Shaping a nanobody against a YiiD C-terminal domain

The target is a YiiD C-terminal domain-containing protein from Algiphilus, possibly just one domain of it, with this sequence: MLVTPDDATRLLHAQVPLLAHAEVAVSHVDADRVVARAPLSVNGNHHGSAFGGSLSLLGIVTGWLLAYAGQATATPSRNIVVADSHSRYLRPLHADLVAEARWDPDQAAAYRATLAKGERAAVRLRVTVAGDGGTALEQDNRFVTVPA

The binder is a nanobody, which starts as: EVQLVESGGGLVQAGDSLRLSCTASGRPIVALMVAWFRQAPGKEREFVSVIIPFFGRTDYADSVRGRFSISADSAKNTVYLQMNSLKPEDTAVYYCAVSSQFNLAEGRRPGAYAHWGQGTQVTVSS

Modelled complex:
């Protein structure tokens, strides 16, 4: 896989210009795991903590990128949309936002096998957003492939 | 919106090498499938090579496999075609083209591409 974190960041900003304004940056991307970050300075509220919408946004796009990158061997590639999203806000975050999405290996294999058959795929991914005091948000997202 | 500028064409001798560039603007190449086609006078456009930079996937026409190499520099938003061991049969106008749909099999067909560059002439003399 030739994609770097910088290339993934460029992709996100091109697909969703809002992410450039939120200064979302990918710090890790491979077949099993994505980490994305956003600064508190542009994603904070007037109380000095992370805006809840930014937490949810970062979680969704981090999971999206993992599902998108998981198409590495599929042809044709497909558009991916979030079909539903459930967020649990666990604690305030007073530091930069760090989101992580990762595959269960069996889940990744099933997803790729479905895509290799040319079939519509769906996957439910758990994403966490954390900072200095532990996990601030847990998110369960269902992503589905749609025709390009 | 996406604009493509080819460069690097010229007149060379058989056996020489040449590197073509395709620089995109308006969209990052990591969001695109980028291909080279070529057209000799009186012939239809012929597939040369394709790259999907995001996934690192490439394909080549049999006539160029082993001699040509396609690559991408995402920071410069540029795709390169390195052409080694050039032959008179490689004489053509070379075009780059882009699609937002990633399908390598369909990527061999000119019809898969919505946006094309102006072309750059490559002439190989014996």
């Amino acid at each position: 896989m030739l994609v770097t974190p910088d290339d993934a960041t460029r992709l996100l900003h091109a697909q969703v210009p809002l992410l450039a304004h939120a200064e979302v940056a990918v710090s890790h991307v491979d077949a099993d795991r994505v980490v994305a970050r956003a600064p508190l300075s542009v994603n904070g509220n007037h109380h000095g903590s992370a805006f809840g919408g930014s937490l949810s946004l970062l979680g969704i796009v981090t999971g999206w990128l993992l599902a998108y990158a998981g198409q590495a061997t599929a042809t044709p590639s497909r558009n991916i949309v979030v079909a539903d999203s459930h967020s649990r806000y666990l604690r305030p975050l007073h530091a930069d936002l760090v989101a992580e999405a990762r595959w269960d290996p069996d889940q990744a294999a099933a997803y790729r096998a479905t895509l290799a058959k040319g079939e519509r795929a769906a996957v439910r991914l758990r994403v966490t957003v954390a900072g200095d005091g532990g996990t601030a948000l847990e998110q369960d997202n269902r992503f589905v492939t749609v025709p390009a | 919106e996406v604009q493509l500028v080819e460069s690097g064409g010229g007149l060379v001798q058989a056996g020489d090498s040449l590197r073509l560039s395709c620089t995109a603007s308006g969209r990052p190449i990591v969001a695109l499938m980028v291909a080279w086609f070529r057209q000799a006078p009186g012939k239809e456009r012929e597939f040369v090579s394709v790259i999907i930079p995001f996934f690192g996937r490439t394909d080549y026409a049999d006539s160029v496999r082993g001699r040509f190499s396609i690559s991408a520099d995402s920071a410069k938003n540029t795709v390169y075609l390195q052409m080694n061991s050039l032959k008179p049969e490689d004489t053509a106008v070379y075009y780059c083209a882009v699609s937002s749909q990633f399908n390598l099999a369909e990527g061999r067909r000119p019809g898969a591409y919505a946006h094309w560059g102006q072309g750059t002439q490559v002439t190989v003399s014996s």

The site includes the target's N-terminus (M1 to V3), helical residues from D7 to Q15, another helical patch (L65, Y68, A69), a loop from Q71 to S77, and the C-terminal A148. Residues are numbered sequentially along each chain, without an antibody numbering scheme. All structures and binding effects here come from computation, not experiment. Each step makes one or more swaps in the template, meaning the best binder so far, and is judged against it.

Is V30L with F102L an upgrade? No, the prediction is more of a sidegrade. In CDR1, leucine covers the target's D7 and L11 just as valine does. In CDR3, L102 still rests on the target's S77 but loses the backbone hydrogen bonds F102 makes there. Meanwhile the binder's F54 gains a backbone bond to target V3, and its F55 trades target Q71 for L2 and T73. Gains and losses may cancel, and the template stays.

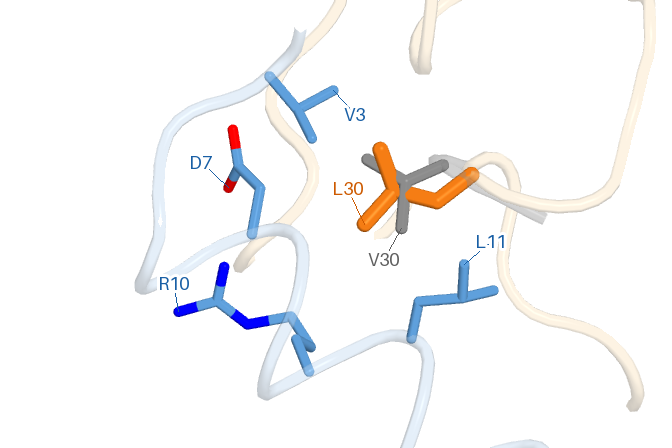
V30L near target D7 and L11, with the old side chain gray, the new one orange and target residues blue. Here and below, any dashes link polar atoms that lie close in one sampled model; the text follows the consensus of the predictions, so the two can differ.

Does the variant with F54L and F102W bind more tightly than the template? No; predicted binding is far weaker, and no reliable complex emerges. In the template, F54 of CDR2 lies against the target's V3, L11 and Y68, a hydrophobic patch well suited to a phenyl ring, while F102 holds target S77. Leucine offers less surface and tryptophan needs more room, so either could be responsible.

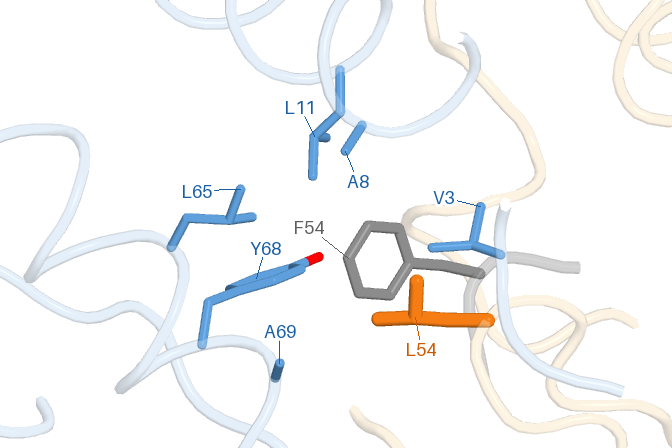
F54L among target V3, L11, L65, Y68 and A69.

Is binding enhanced by F54L, F55E and G56D? No, it is predicted to be greatly diminished, with no dependable placement for the binder. This step removes both CDR2 rings, including the one at 55 that meets the target's Y68, A69, Q71 and A72. G56 only grazes target L2. Two new negative charges beside a largely nonpolar surface are probably costly, since they must give up water to approach it.

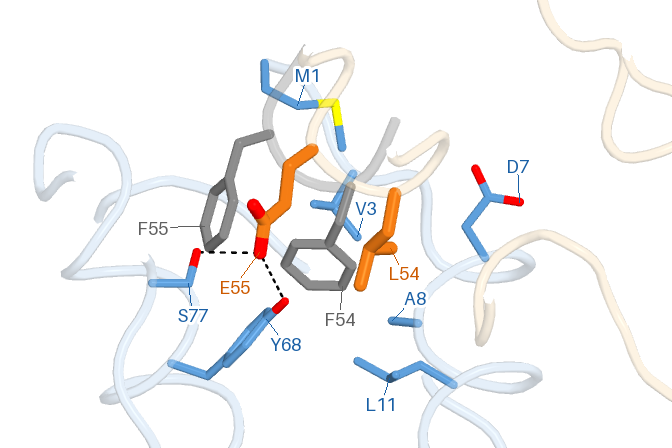
F54L and F55E with target V3, D7, L11 and Y68.

Should I prioritize V30A, F54Y and R57L when choosing binders to make? No; expected binding falls sharply, and the pose is uncertain. Alanine offers less to the target's D7 and L11, tyrosine brings a hydroxyl to the hydrophobic patch, and leucine cannot reproduce the hydrogen bond from R57 in CDR2 to the backbone of target A72. All are plausible liabilities, but this step cannot separate them.

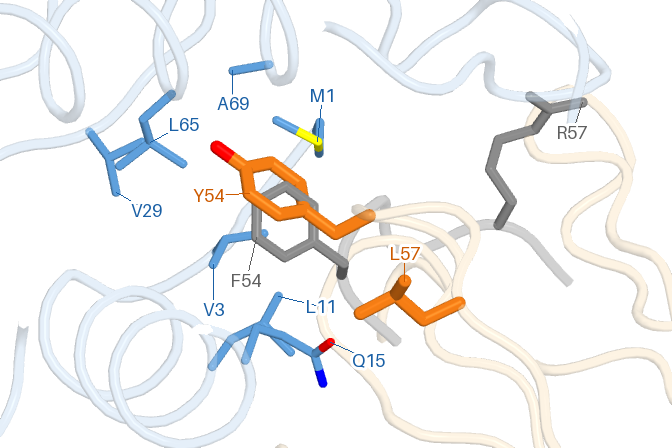
F54Y and R57L with target M1, V3, L11, L65 and A69.

Is binding lost with V30R, A31L and P53W? Yes, predicted binding declines steeply, leaving no trustworthy model of the complex. In the template, V30 sits on the target's D7 and L11, its CDR1 neighbor A31 brushes L11, and P53 in CDR2 has no consistent contact. Three larger side chains may crowd this area. Arginine could pair with target D7, but would also bring a positive charge near target R10.

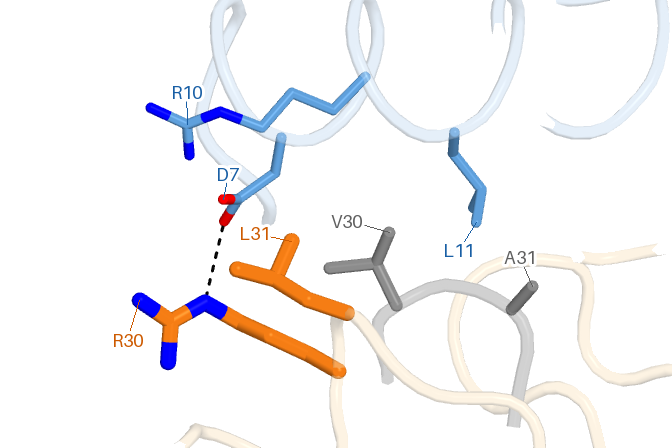
V30R and A31L beside target D7, R10 and L11.

Is the combination of P53I, F54V and N103H an upgrade? No, it is a predicted sidegrade, in a shifted pose. V54 keeps the target's V3 and Y68 but loses L11, and I53 just reaches target D7. In CDR3, where N103 meets only target P76, histidine spreads across A74, T75 and P76 and hydrogen-bonds to the A74 backbone. The binder's V30, I52 and F55 also gain contacts. A ring at 54 is therefore not indispensable, perhaps because other contacts compensate. The starting design remains the template.

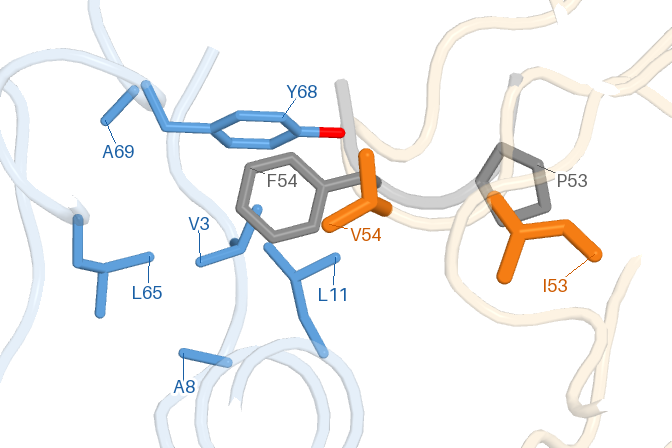
F54V and P53I with target V3, L11, L65 and Y68.

Does the P28S variant bind more tightly than the template? Yes, it is predicted to bind more tightly. This CDR1 position actually loses contact: proline leans on the target's A14, whereas serine hardly reaches it. The gains appear in CDR2, where I52 and F55 pick up target T73 and F54 reaches target L65. Removing proline's backbone constraint may let the loops settle better. P28S joins the template.

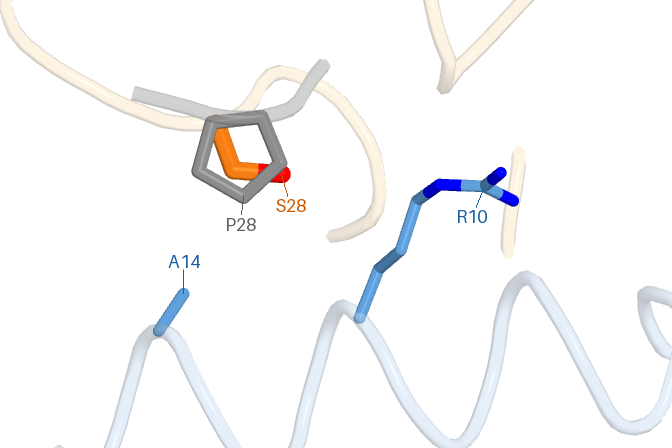
P28S near target R10 and A14.

Is binding enhanced by P53V, G56I and R57S? Yes, it is enhanced in the prediction. In the current template, G56 makes a backbone hydrogen bond with the target's M1. Isoleucine instead lies across M1, L2 and V3, three hydrophobic residues that suit it well. S57 preserves the packing and hydrogen bonding that R57 now has with target T73, and V53, like proline, only skims target V3. The binder's framework S74 also settles against target D7. I56 is the likeliest contributor, although it is not tested alone. All three swaps carry forward.

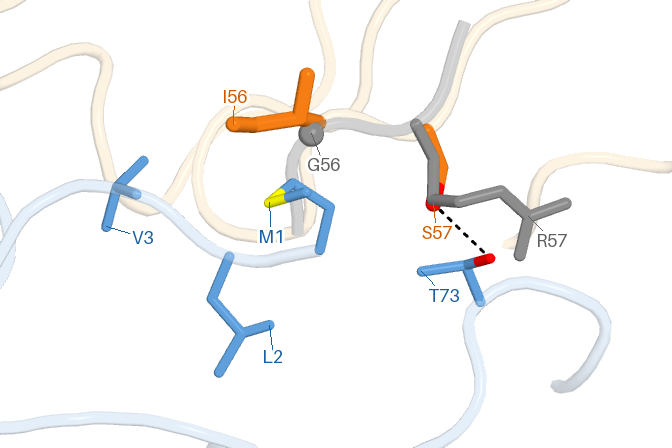
G56I and R57S with target M1, L2, V3 and T73.

Should I prioritize A112E? No, deprioritize it; predicted binding falls a long way. Neither alanine nor glutamate at this CDR3 position has a lasting contact with the target. Elsewhere, the binder's F54 loses target A8, F55 loses target Y68, and S57 loses its hydrogen bond to target T73, although S74 gains one to target D7. The effect seems indirect, perhaps through loop shape or charge, and the contacts do not reveal its cause.

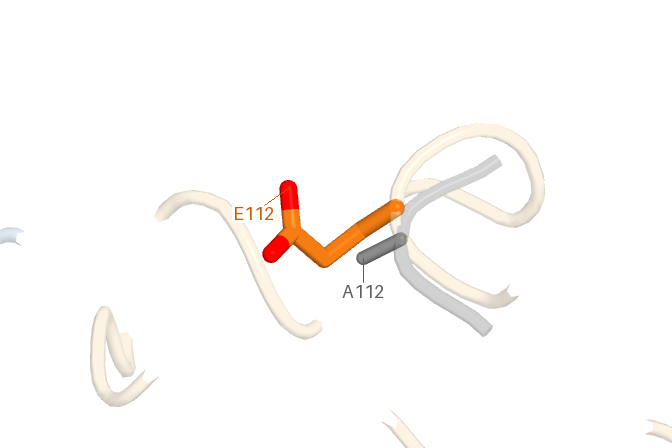
A112E, with no target residue close enough to be drawn.

Is binding lost with N103L? No, predicted binding is preserved at about the same level. Leucine keeps asparagine's contacts with the target's T75 and P76 and adds A74. The binder's L104 also packs against target T73, and its S74 bonds to target D7 and R10, while F54 loses target A8. Position 103 apparently does not require a polar side chain, but the added contacts bring no clear benefit, so N103 stays.

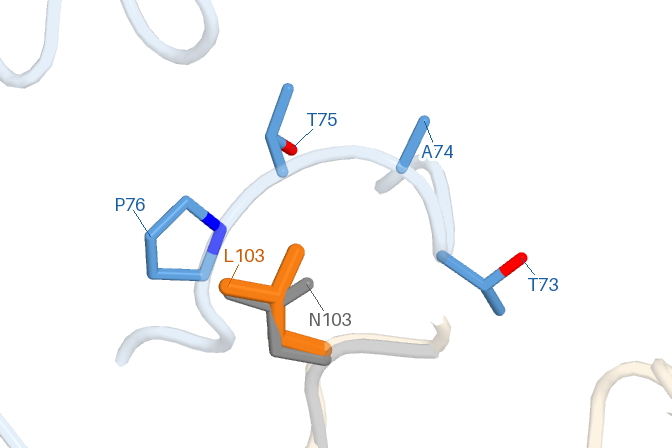
N103L along target T73, A74, T75 and P76.

Is I52L with N103T an upgrade? No, it is a large predicted downgrade, without a convincing pose. In the template, I52 meets the target's T73 and N103 meets T75 and P76, so both swaps face the same loop. Each moves a side-chain branch point, which might spoil a close fit or alter the binder's own loops. Neither can be singled out.

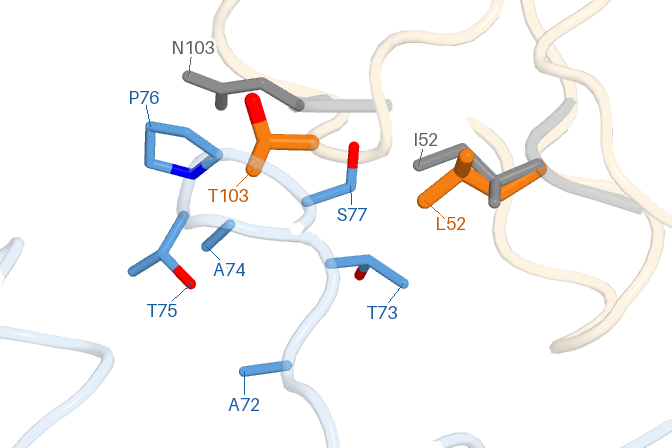
N103T and I52L, overlaid on the earlier design's pose, beside target T73 to P76.

Does the variant with S28T, V30I and N103S bind more tightly than the template? No; modelled binding is weaker. CDR1 gains contact, as T28 presses on the target's A14 and I30 adds target R10 to D7 and L11. However, S103 lets go of target T75 and P76, and the binder's F54, F55 and Q101 lose target A8, Y68 and A148, respectively. Serine may be too short for a position where asparagine, histidine and leucine all reach the target loop, though the other swaps may share the blame.

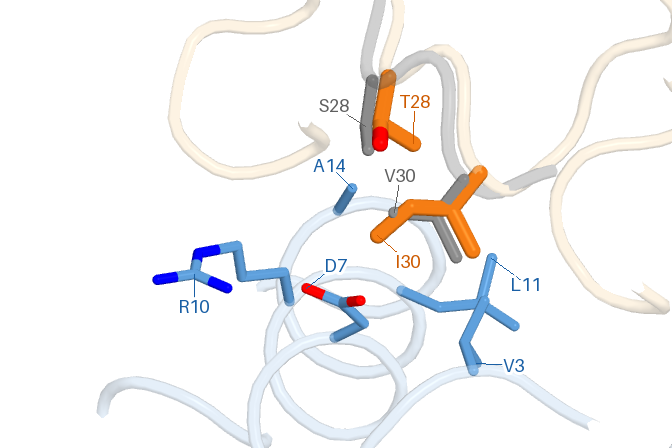
V30I and S28T with target D7, R10, L11 and A14.

Is binding enhanced by L104Y? No, the computed binding is much diminished. L104 in CDR3 forms a backbone-to-backbone hydrogen bond with the target's T73. Tyrosine packs against T73 but loses that bond, and the binder's F54 and F55 lose target A8 and Y68. New bonds from binder S74 to target D7 and R10 do not make up the difference. This lone swap suggests that the larger ring displaces the backbone from its partner.

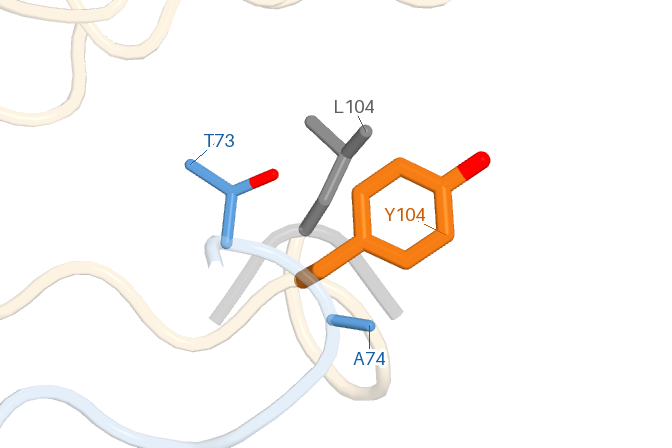
L104Y beside target T73 and A74.

Should I prioritize I56F, F102Y and L104A? No; expected binding drops heavily, and the binder finds no reliable position. The template's I56 covers the target's M1 to V3, F102 touches target Q71 and T73 while bonding to S77 through its backbone, and L104 bonds to T73. A bulkier residue at 56, an added hydroxyl at 102 or lost bulk at 104 could each disturb this fit.

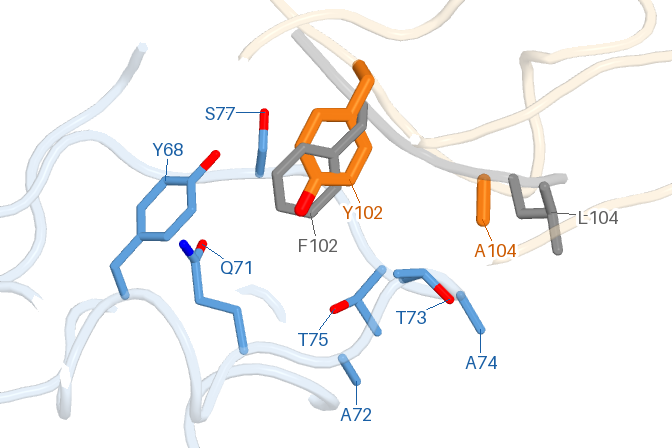
F102Y and L104A, overlaid on the earlier design's pose, with target Y68, Q71, T73 and S77.

Is binding lost with I29V and V53F? No, a gain is predicted. Position 29 in CDR1 has no regular target contact before or after. At 53, valine's glancing touch on the target's V3 becomes a ring packed against both V3 and D7. The binder's V30 also reaches target V3, and its S74 bonds to target D7 and R10, while F54 loses target A8. F53 plausibly fills spare room, though I29V could help indirectly. Both enter the template.

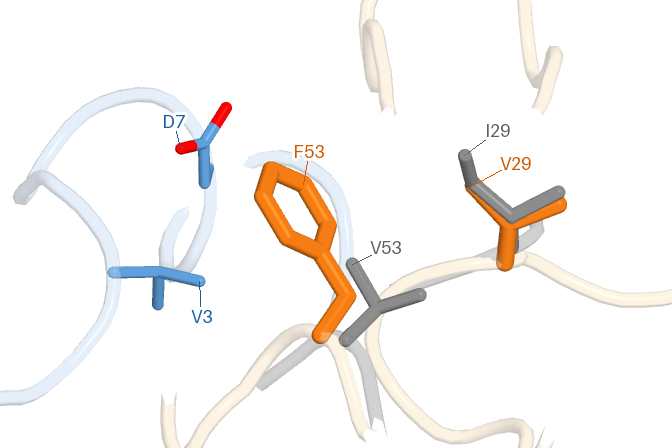
V53F and I29V with target V3 and D7.

Is F53I with L104P an upgrade? No, the prediction is a large downgrade, with no credible pose. Isoleucine removes the ring that lies on the target's V3 and D7. Proline constrains the backbone and lacks an amide hydrogen, so it may disrupt L104's bond to target T73. Because isoleucine at 53 is tolerated in an earlier combination, proline is the stronger suspect, but it is not isolated.

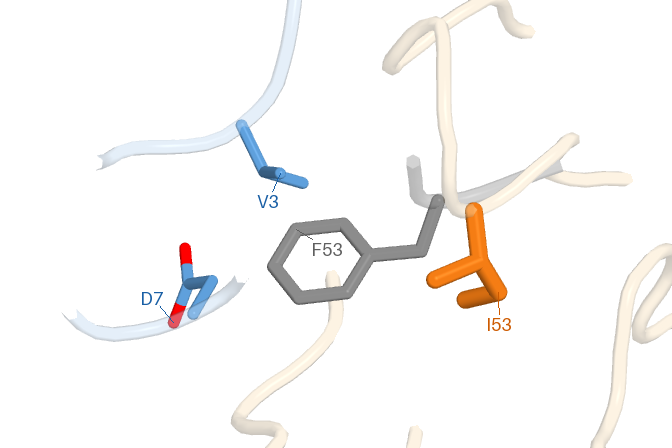
F53I, overlaid on the earlier design's pose, beside target V3 and D7.

The best design overall carries P28S, I29V, P53F, G56I and R57S. It is predicted to bind far better than the start, with a confidently modelled interface: EVQLVESGGGLVQAGDSLRLSCTASGRSVVALMVAWFRQAPGKEREFVSVIIFFFISTDYADSVRGRFSISADSAKNTVYLQMNSLKPEDTAVYYCAVSSQFNLAEGRRPGAYAHWGQGTQVTVSS

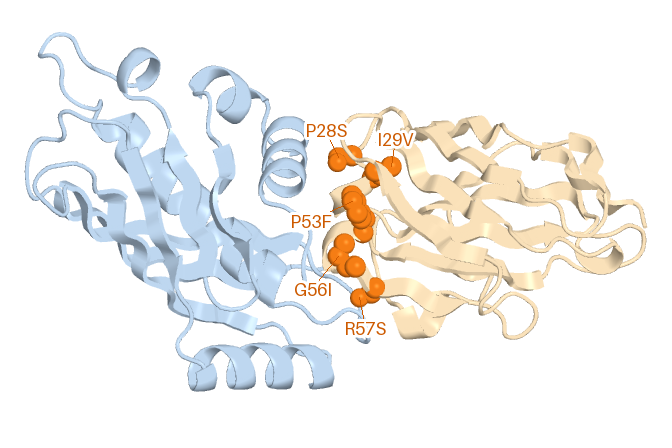
The whole final complex, with the target pale blue, the binder pale orange and side chains that differ from the start as orange spheres.

For this target, the predictions favor a hydrophobic CDR2 spread over the N-terminus and nearby helices. Binder F53 covers target V3 and D7, F54 reaches L2, V3, L11, L65, Y68 and A69, F55 spans L2, Y68, A69, Q71 and T73, and I56 covers M1 to V3. Beside them, a medium aliphatic residue suits binder position 30, and serine is preferred to proline at 28. Binder S74 bonds to target D7 and R10, although those bonds also appear in weaker variants.

The target's Q71 to S77 loop favors close packing combined with hydrogen bonds. Binder I52 packs on T73, the small polar S57 bonds to it, and the backbones of L104 and F102 hold T73 and S77. Binder position 103 appears to need enough length to reach target T75 and P76, and Q101 rests on target A148.

The clearest swaps to avoid are L104Y and A112E, each a large predicted loss on its own. With less certainty, since they come only in combinations, the predictions also disfavor acidic residues at binder positions 55 and 56, leucine or tyrosine at 54, larger rings at 102, and alanine or proline at 104.